# Substitutions in a minibinder against ATP synthase subunit epsilon

The target was subunit epsilon of the F0F1 ATP synthase from Acidimicrobiia, and the sequence used may represent just one domain.

Target sequence: MRVEVVSPEDVLFSGDATQVITRTSEGEVAFLSNHAPFLGLLVDNQTRIFTEGGDIVSVDVHGGFVEVSNDKVAILCDAAEVSSG

Starting binder, a helical miniprotein of 75 residues: MSIKEISRAVMEVKRAIERNDEIDDVRREVRRVLKEYLSEDDAEEVLADVMEAKERGEPLAELLKVAKQAVERVQ

This is the structural model for those sequences.
Amino acid sequence: MRVEVVSPEDVLFSGDATQVITRTSEGEVAFLSNHAPFLGLLVDNQTRIFTEGGDIVSVDVHGGFVEVSNDKVAILCDAAEVSSG
Amino acid sequence: MSIKEISRAVMEVKRAIERNDEIDDVRREVRRVLKEYLSEDDAEEVLADVMEAKERGEPLAELLKVAKQAVERVQ
């Protein structure tokens, strides 16, 4: 699935992934390929992106919004930084 | 608009909606934000879509989806 994680200042991730784990106001959620349409507000969380290359990219997200449709995940953040690890 | 500019516009719309309780204040602040990124005609088109969804009682996440889709469409 195609994943973009973006803040007003940066593109934190743009690429293909096998899984995305994030946290909405209603709890933690995981998206895999061909996930049903999903829409939610994000709380502060460490969003993890499991890339097709086998790496895990972690992003510290400080509020935001996630839209999932048509095998695409768009995470728009109020603010975000790539995690050191 | 680039994906970063779309993100900035949508997140500023989010804040405008969150910070205001009255419908007239929300309309004014969302219009102000949209005019920073869009022509006057395009901003009014997007504003109309967002405000119609808000007046229907849609939750914030849906308003942001509407805003994002409308901004993408007018580009």

The site lay mostly on the target's strands, which presented hydrophobic Val6, Leu39, Leu41, Phe65 and Leu76 along with acidic Glu67, while loops supplied Pro8 and Asp78. The binder faced it with helices 1 and 4. All structures and binding effects were computed from modelled interfaces, not measured. Each mutant was compared with its parent, the best design up to that point.

## 1. Ser7Arg

Ser7, in binder helix 1, rested against target Val6 and Leu76. Replacing it with arginine was predicted to impair binding severely.

The arginine formed salt bridges with target Glu4 and Glu67 and touched Ala74 and Leu76, but the binder shifted. Helix 1 gained contacts with target Phe65 and Leu41, while binder Ile3 and Lys4 lost theirs. Accommodating the long side chain probably cost more than the salt bridges returned.

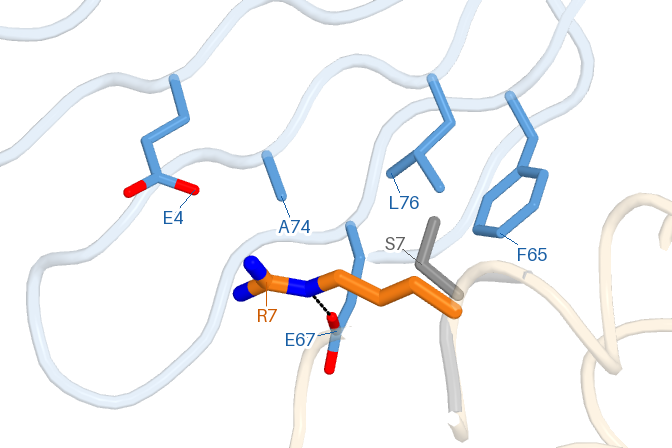
Ser7Arg near target Glu4, Glu67 and Leu76, with the parent laid onto the new pose (old side chain gray, new one orange, target residues blue). Here and below, any dashes link polar atoms that lie close in one sampled model; the text goes by what most predictions agree on, which may be fewer bonds.

## 2. Arg8Gly

Arg8 of helix 1 lay against target Pro8 and hydrogen-bonded to its backbone. The glycine mutant came out ahead in the prediction and became the parent.

Glycine only grazed Pro8, so the contacts did not explain the gain. Holding a flexible arginine against this loop may have carried a cost of its own.

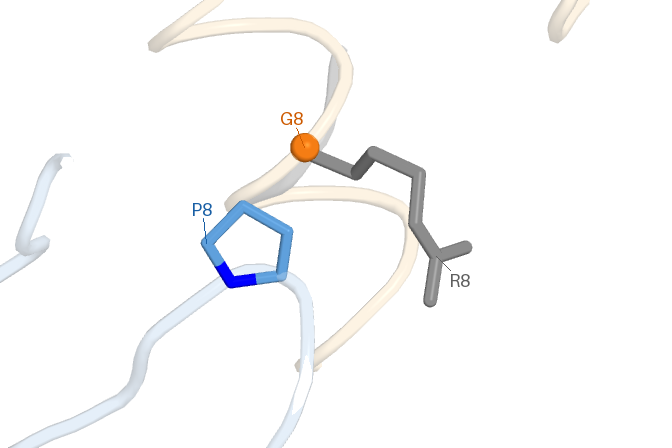
Arg8Gly beside target Pro8.

## 3. Lys14Arg

Farther along helix 1, Lys14 made a salt bridge with target Asp78. With arginine there, the design fell far behind in the prediction.

Arginine kept the bridge and added a hydrogen bond to the backbone of target Gly64, but binder Ala61 lost touch with target Gly40 and Leu41. The broader charged group may have disturbed the seating of helix 4.

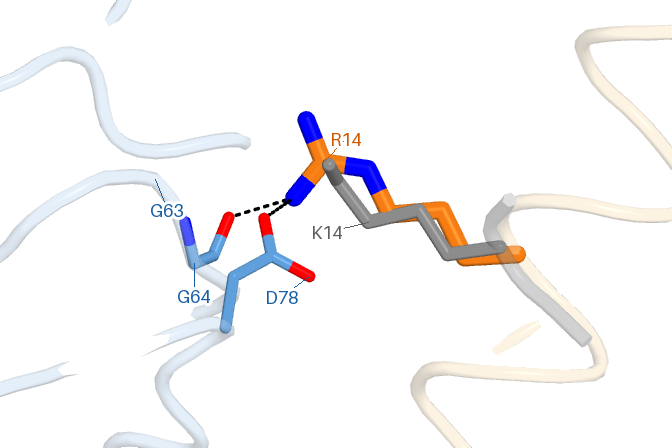
Lys14Arg with target Gly63, Gly64 and Asp78.

## 4. Leu64Lys

Leu64, in binder helix 4, packed against target Phe65. Lysine was predicted to impair binding greatly.

The mutant could not be placed reliably on the target. A likely reason was the cost of stripping water from a charged group to fit it into a hydrophobic patch.

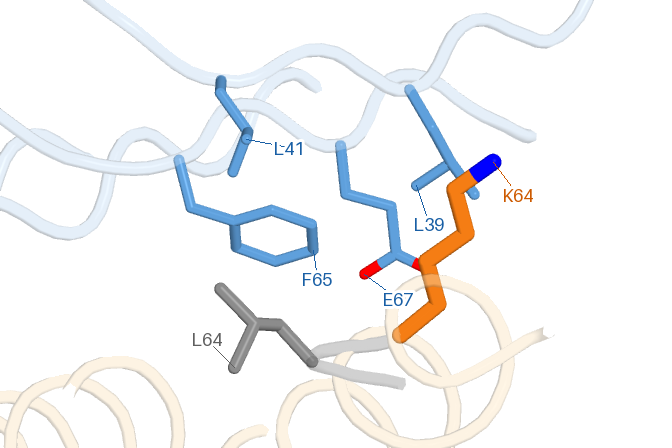
Leu64Lys laid onto the parent's pose, near target Leu39, Leu41, Phe65 and Glu67.

## 5. Ala61Met

In the parent, Ala61 of helix 4 sat against target Leu39, Gly40 and Leu41. The prediction put the methionine mutant far behind.

Methionine touched both leucines but no longer Gly40. Because glycine has no side chain, a helix can approach it closely, and a long residue probably obstructed that approach.

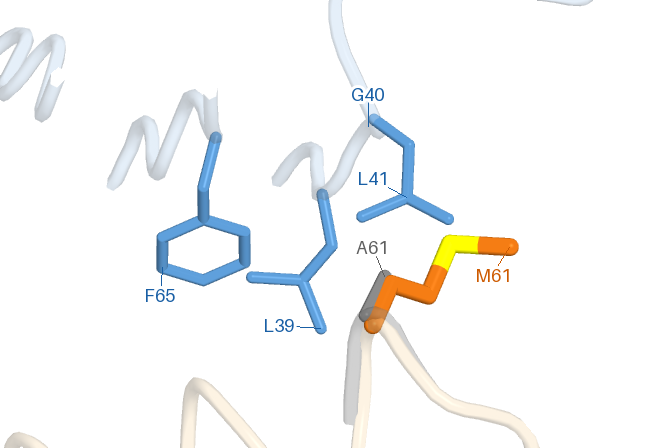
Ala61Met with target Leu39, Gly40, Leu41 and Phe65.

## 6. Lys4Arg

Near the start of helix 1, Lys4 lay along target Asp10 and Val11. Arginine was predicted to impair binding.

It retained those contacts, reached target Glu9 and hydrogen-bonded to its backbone. The contacts offered no clear cause for the loss, although a bulkier end group may have suited this edge of the site less well.

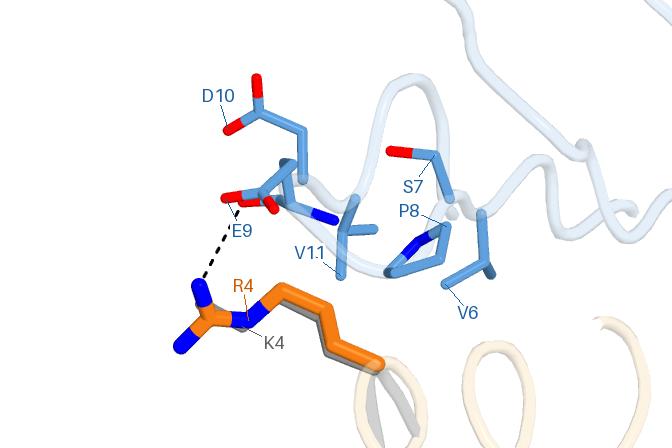
Lys4Arg beside the target stretch from Val6 to Val11.

## 7. Leu64Ile

Binder Leu64, the partner of target Phe65, was exchanged for its isomer. This mutant came out behind in the prediction.

Isoleucine still met Phe65, but binder Ser7 lost target Leu76, and binder Ala61 lost target Gly40. Branching closer to the backbone probably changed how the helices settled, even with hydrophobicity preserved.

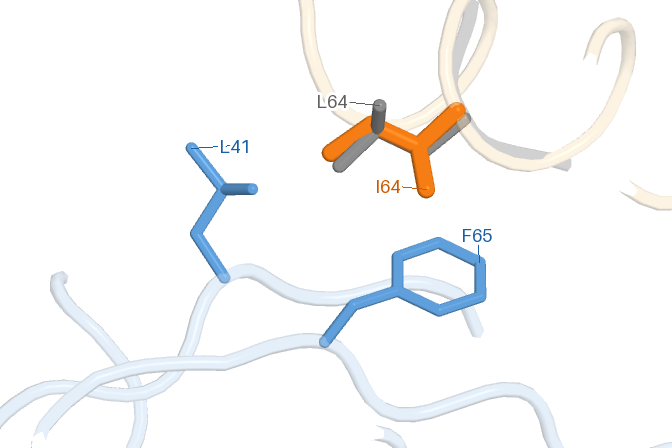
Leu64Ile with target Leu41 and Phe65.

## 8. Lys14Ala

This substitution removed the amine that paired binder Lys14 with target Asp78. Predicted binding was heavily impaired.

No dependable bound arrangement emerged. Taken with the arginine mutant, this suggested that the position needed both a positive charge and the slender shape of lysine.

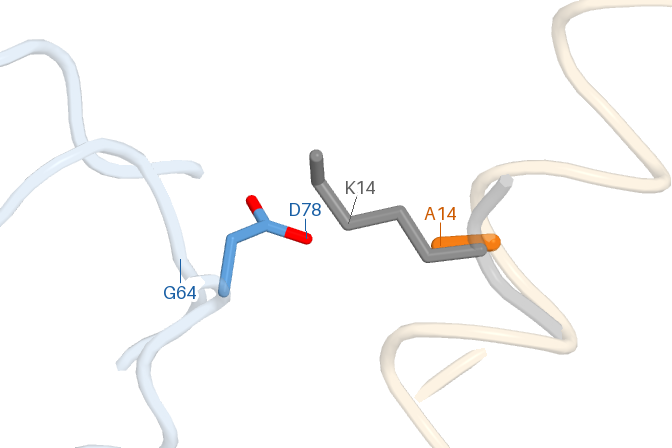
Lys14Ala laid onto the parent's pose, near target Gly64 and Asp78.

## 9. Ser7Tyr

Tyrosine replaced binder Ser7 at its contact with target Val6 and Leu76. The mutant finished far behind its parent in the prediction.

Its placement on the target was uncertain. An aromatic ring can suit a hydrophobic surface, but like arginine it probably needed more room than this position offered.

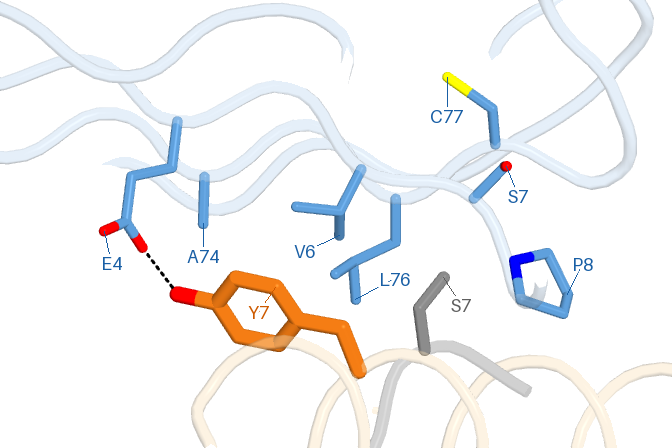
Ser7Tyr among target residues including Val6, Ala74 and Leu76.

## 10. Met11Glu

Met11 of helix 1 lay across target Leu76, Cys77 and Asp78. Glutamate was predicted to impair binding sharply.

The modelling gave no trustworthy pose. Glutamate presumably gave up hydrophobic packing on Leu76 while bringing a negative charge close to Asp78.

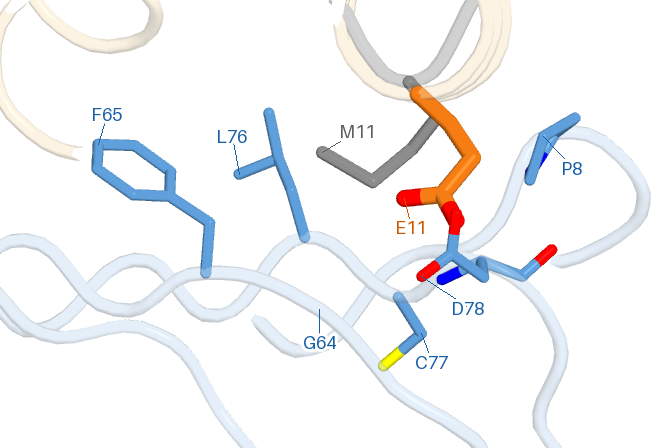
Met11Glu laid onto the parent's pose, near target Leu76, Cys77 and Asp78.

## 11. Leu64Val

Valine shortened the side chain with which binder Leu64 met target Phe65. In the prediction, it came out far behind.

The Phe65 contact survived, but binder Ala61 again lost target Gly40. Valine branches like isoleucine and is a carbon smaller, so it may have combined an awkward shape with poorer filling of the space.

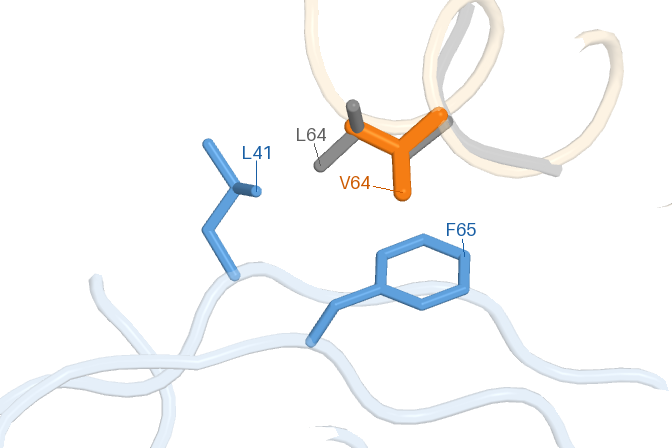
Leu64Val with target Leu41 and Phe65.

## 12. Ala61Ile

Isoleucine took the place of binder Ala61 against target Leu39, Gly40 and Leu41. A large impairment of binding was predicted.

The new side chain kept all those neighbours and added target Phe65. As with methionine, extra bulk probably interfered with the close fit of helix 4, even though it touched more of the target.

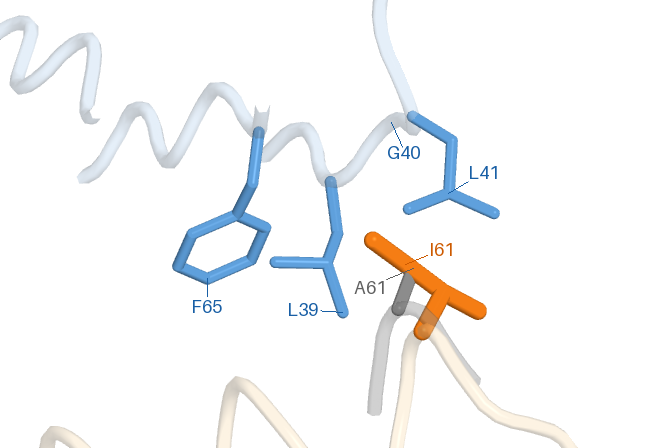
Ala61Ile with target Leu39, Gly40, Leu41 and Phe65.

## 13. Arg15Tyr

Like its neighbour Lys14, binder Arg15 formed a salt bridge with target Asp78. Tyrosine left the design far behind in the prediction.

The ring leaned on Asp78 but could not pair with its charge. The aspartate apparently favored a positive partner at this position as well.

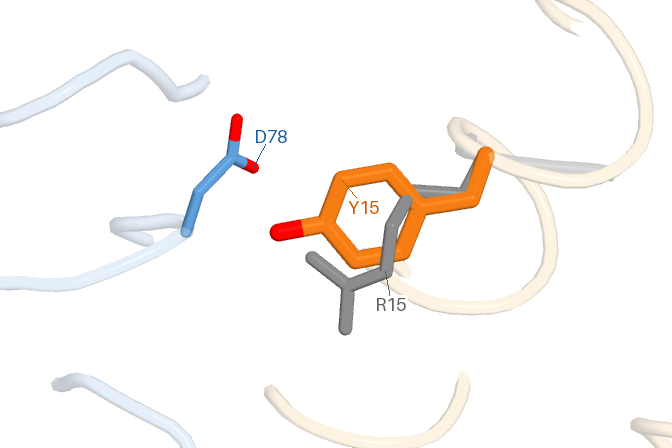
Arg15Tyr beside target Asp78.

## 14. Ser7Ala

Alanine removed the hydroxyl of binder Ser7, which faced target Val6 and Leu76. This was predicted to improve binding, and Arg8Gly/Ser7Ala became the parent.

Alanine kept both contacts and also touched the target's own Ser7. Unlike arginine and tyrosine it stayed small, and it probably avoided the cost of burying a polar group against hydrophobic side chains.

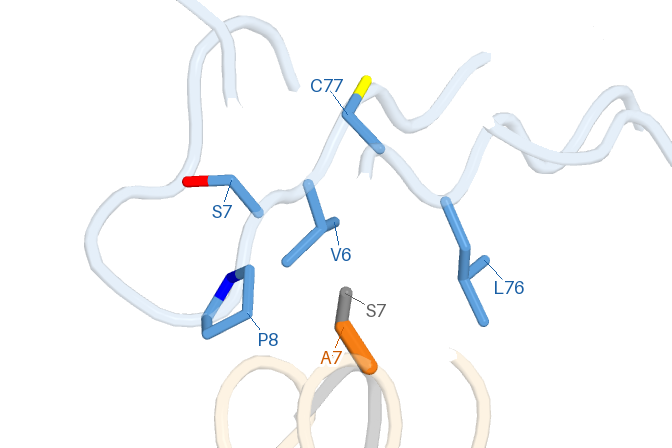
Ser7Ala with target Val6, Ser7 and Leu76.

## 15. Gln69Asp

Gln69 of helix 4 made only glancing contact with target Glu67. The aspartate mutant came out ahead in the prediction, and the substitution was carried forward.

Asp69 lay near Glu67, normally an unfavorable meeting of like charges, but binder Lys65 gained a salt bridge to that glutamate. The aspartate may have helped position the lysine, with a benefit that outweighed the repulsion.

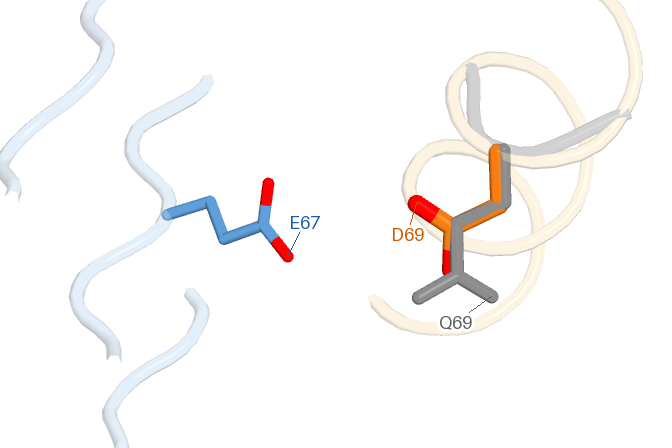
Gln69Asp beside target Glu67.

## 16. Ile23Leu

Ile23, in binder helix 2, had no consistent contact with the target. Leucine left predicted binding essentially unchanged, and the parent was retained.

Leucine also stayed out of the interface, which probably explained why swapping these isomers mattered less here than at position 64.

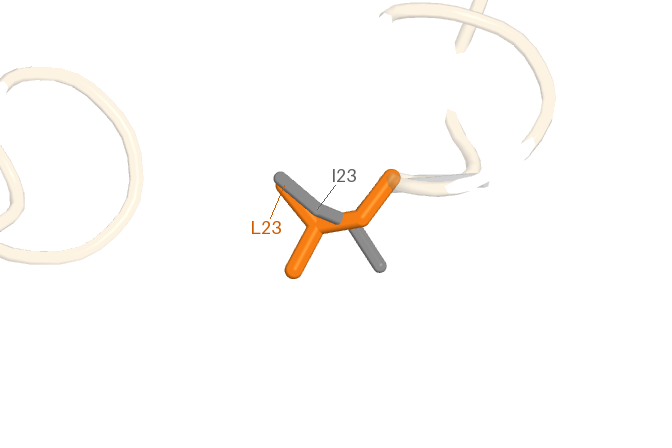
Ile23Leu, with no target residue near enough to be drawn.

## 17. Lys4Tyr

In the current parent, binder Lys4 touched target Val6, Asp10 and Val11. The tyrosine mutant came out far behind in the prediction.

Tyrosine contacted target Pro8 through Val11 but not Val6, and binder Ala7 lost target Val6 and Leu76. Like arginine here, it reached toward the loop, and its ring may have propped helix 1 away from the strands.

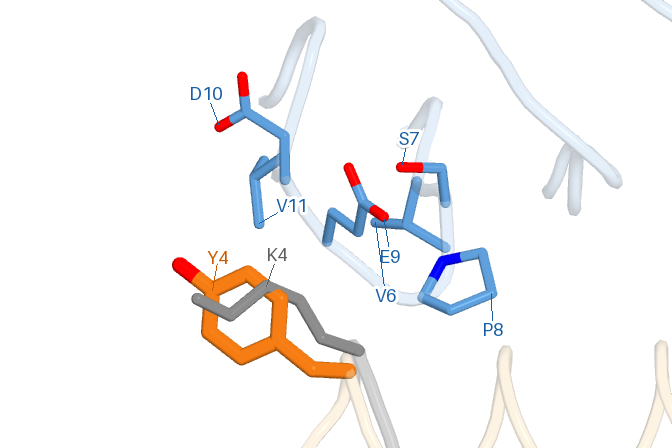
Lys4Tyr beside the target stretch from Val6 to Val11.

## The final design and what the target favored

The best design was Ser7Ala/Arg8Gly/Gln69Asp. It came out far ahead of the start in the prediction, and its interface was modelled with confidence.

Final sequence: MSIKEIAGAVMEVKRAIERNDEIDDVRREVRRVLKEYLSEDDAEEVLADVMEAKERGEPLAELLKVAKDAVERVQ

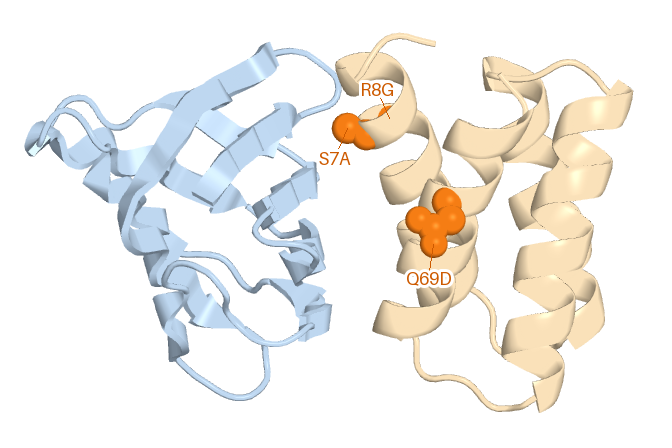
The final complex, with the target pale blue, the binder pale orange and the side chains that differ from the start as orange spheres.

On binder helix 1, the predictions favored a small nonpolar residue at position 7, facing target Val6 and Leu76, and hydrophobic methionine over an acid at 11. Binder Lys14 and Arg15 supplied the positive charges for target Asp78. Near the target's Pro8 loop, lysine was preferred to bulkier residues at binder position 4, and glycine to arginine at 8.

On helix 4, they favored little Ala61 against the target strand around Gly40, and the particular shape of Leu64 against target Phe65. Binder Lys65 and Lys68 paired with target Glu67, with binder Asp69 possibly assisting. Those lysines, like the binder's hydrophobic contacts Ile3, Val10 and Leu60, were never varied, so their importance remained untested.

The predictions disfavored bulk at binder positions 4, 7 and 61, a charge or branching next to the backbone at 64, and the loss of either salt bridge to Asp78. Overall they favored side chains that let both helices sit close to the strands, and an added hydrogen bond or salt bridge did not appear to make up for losing that fit.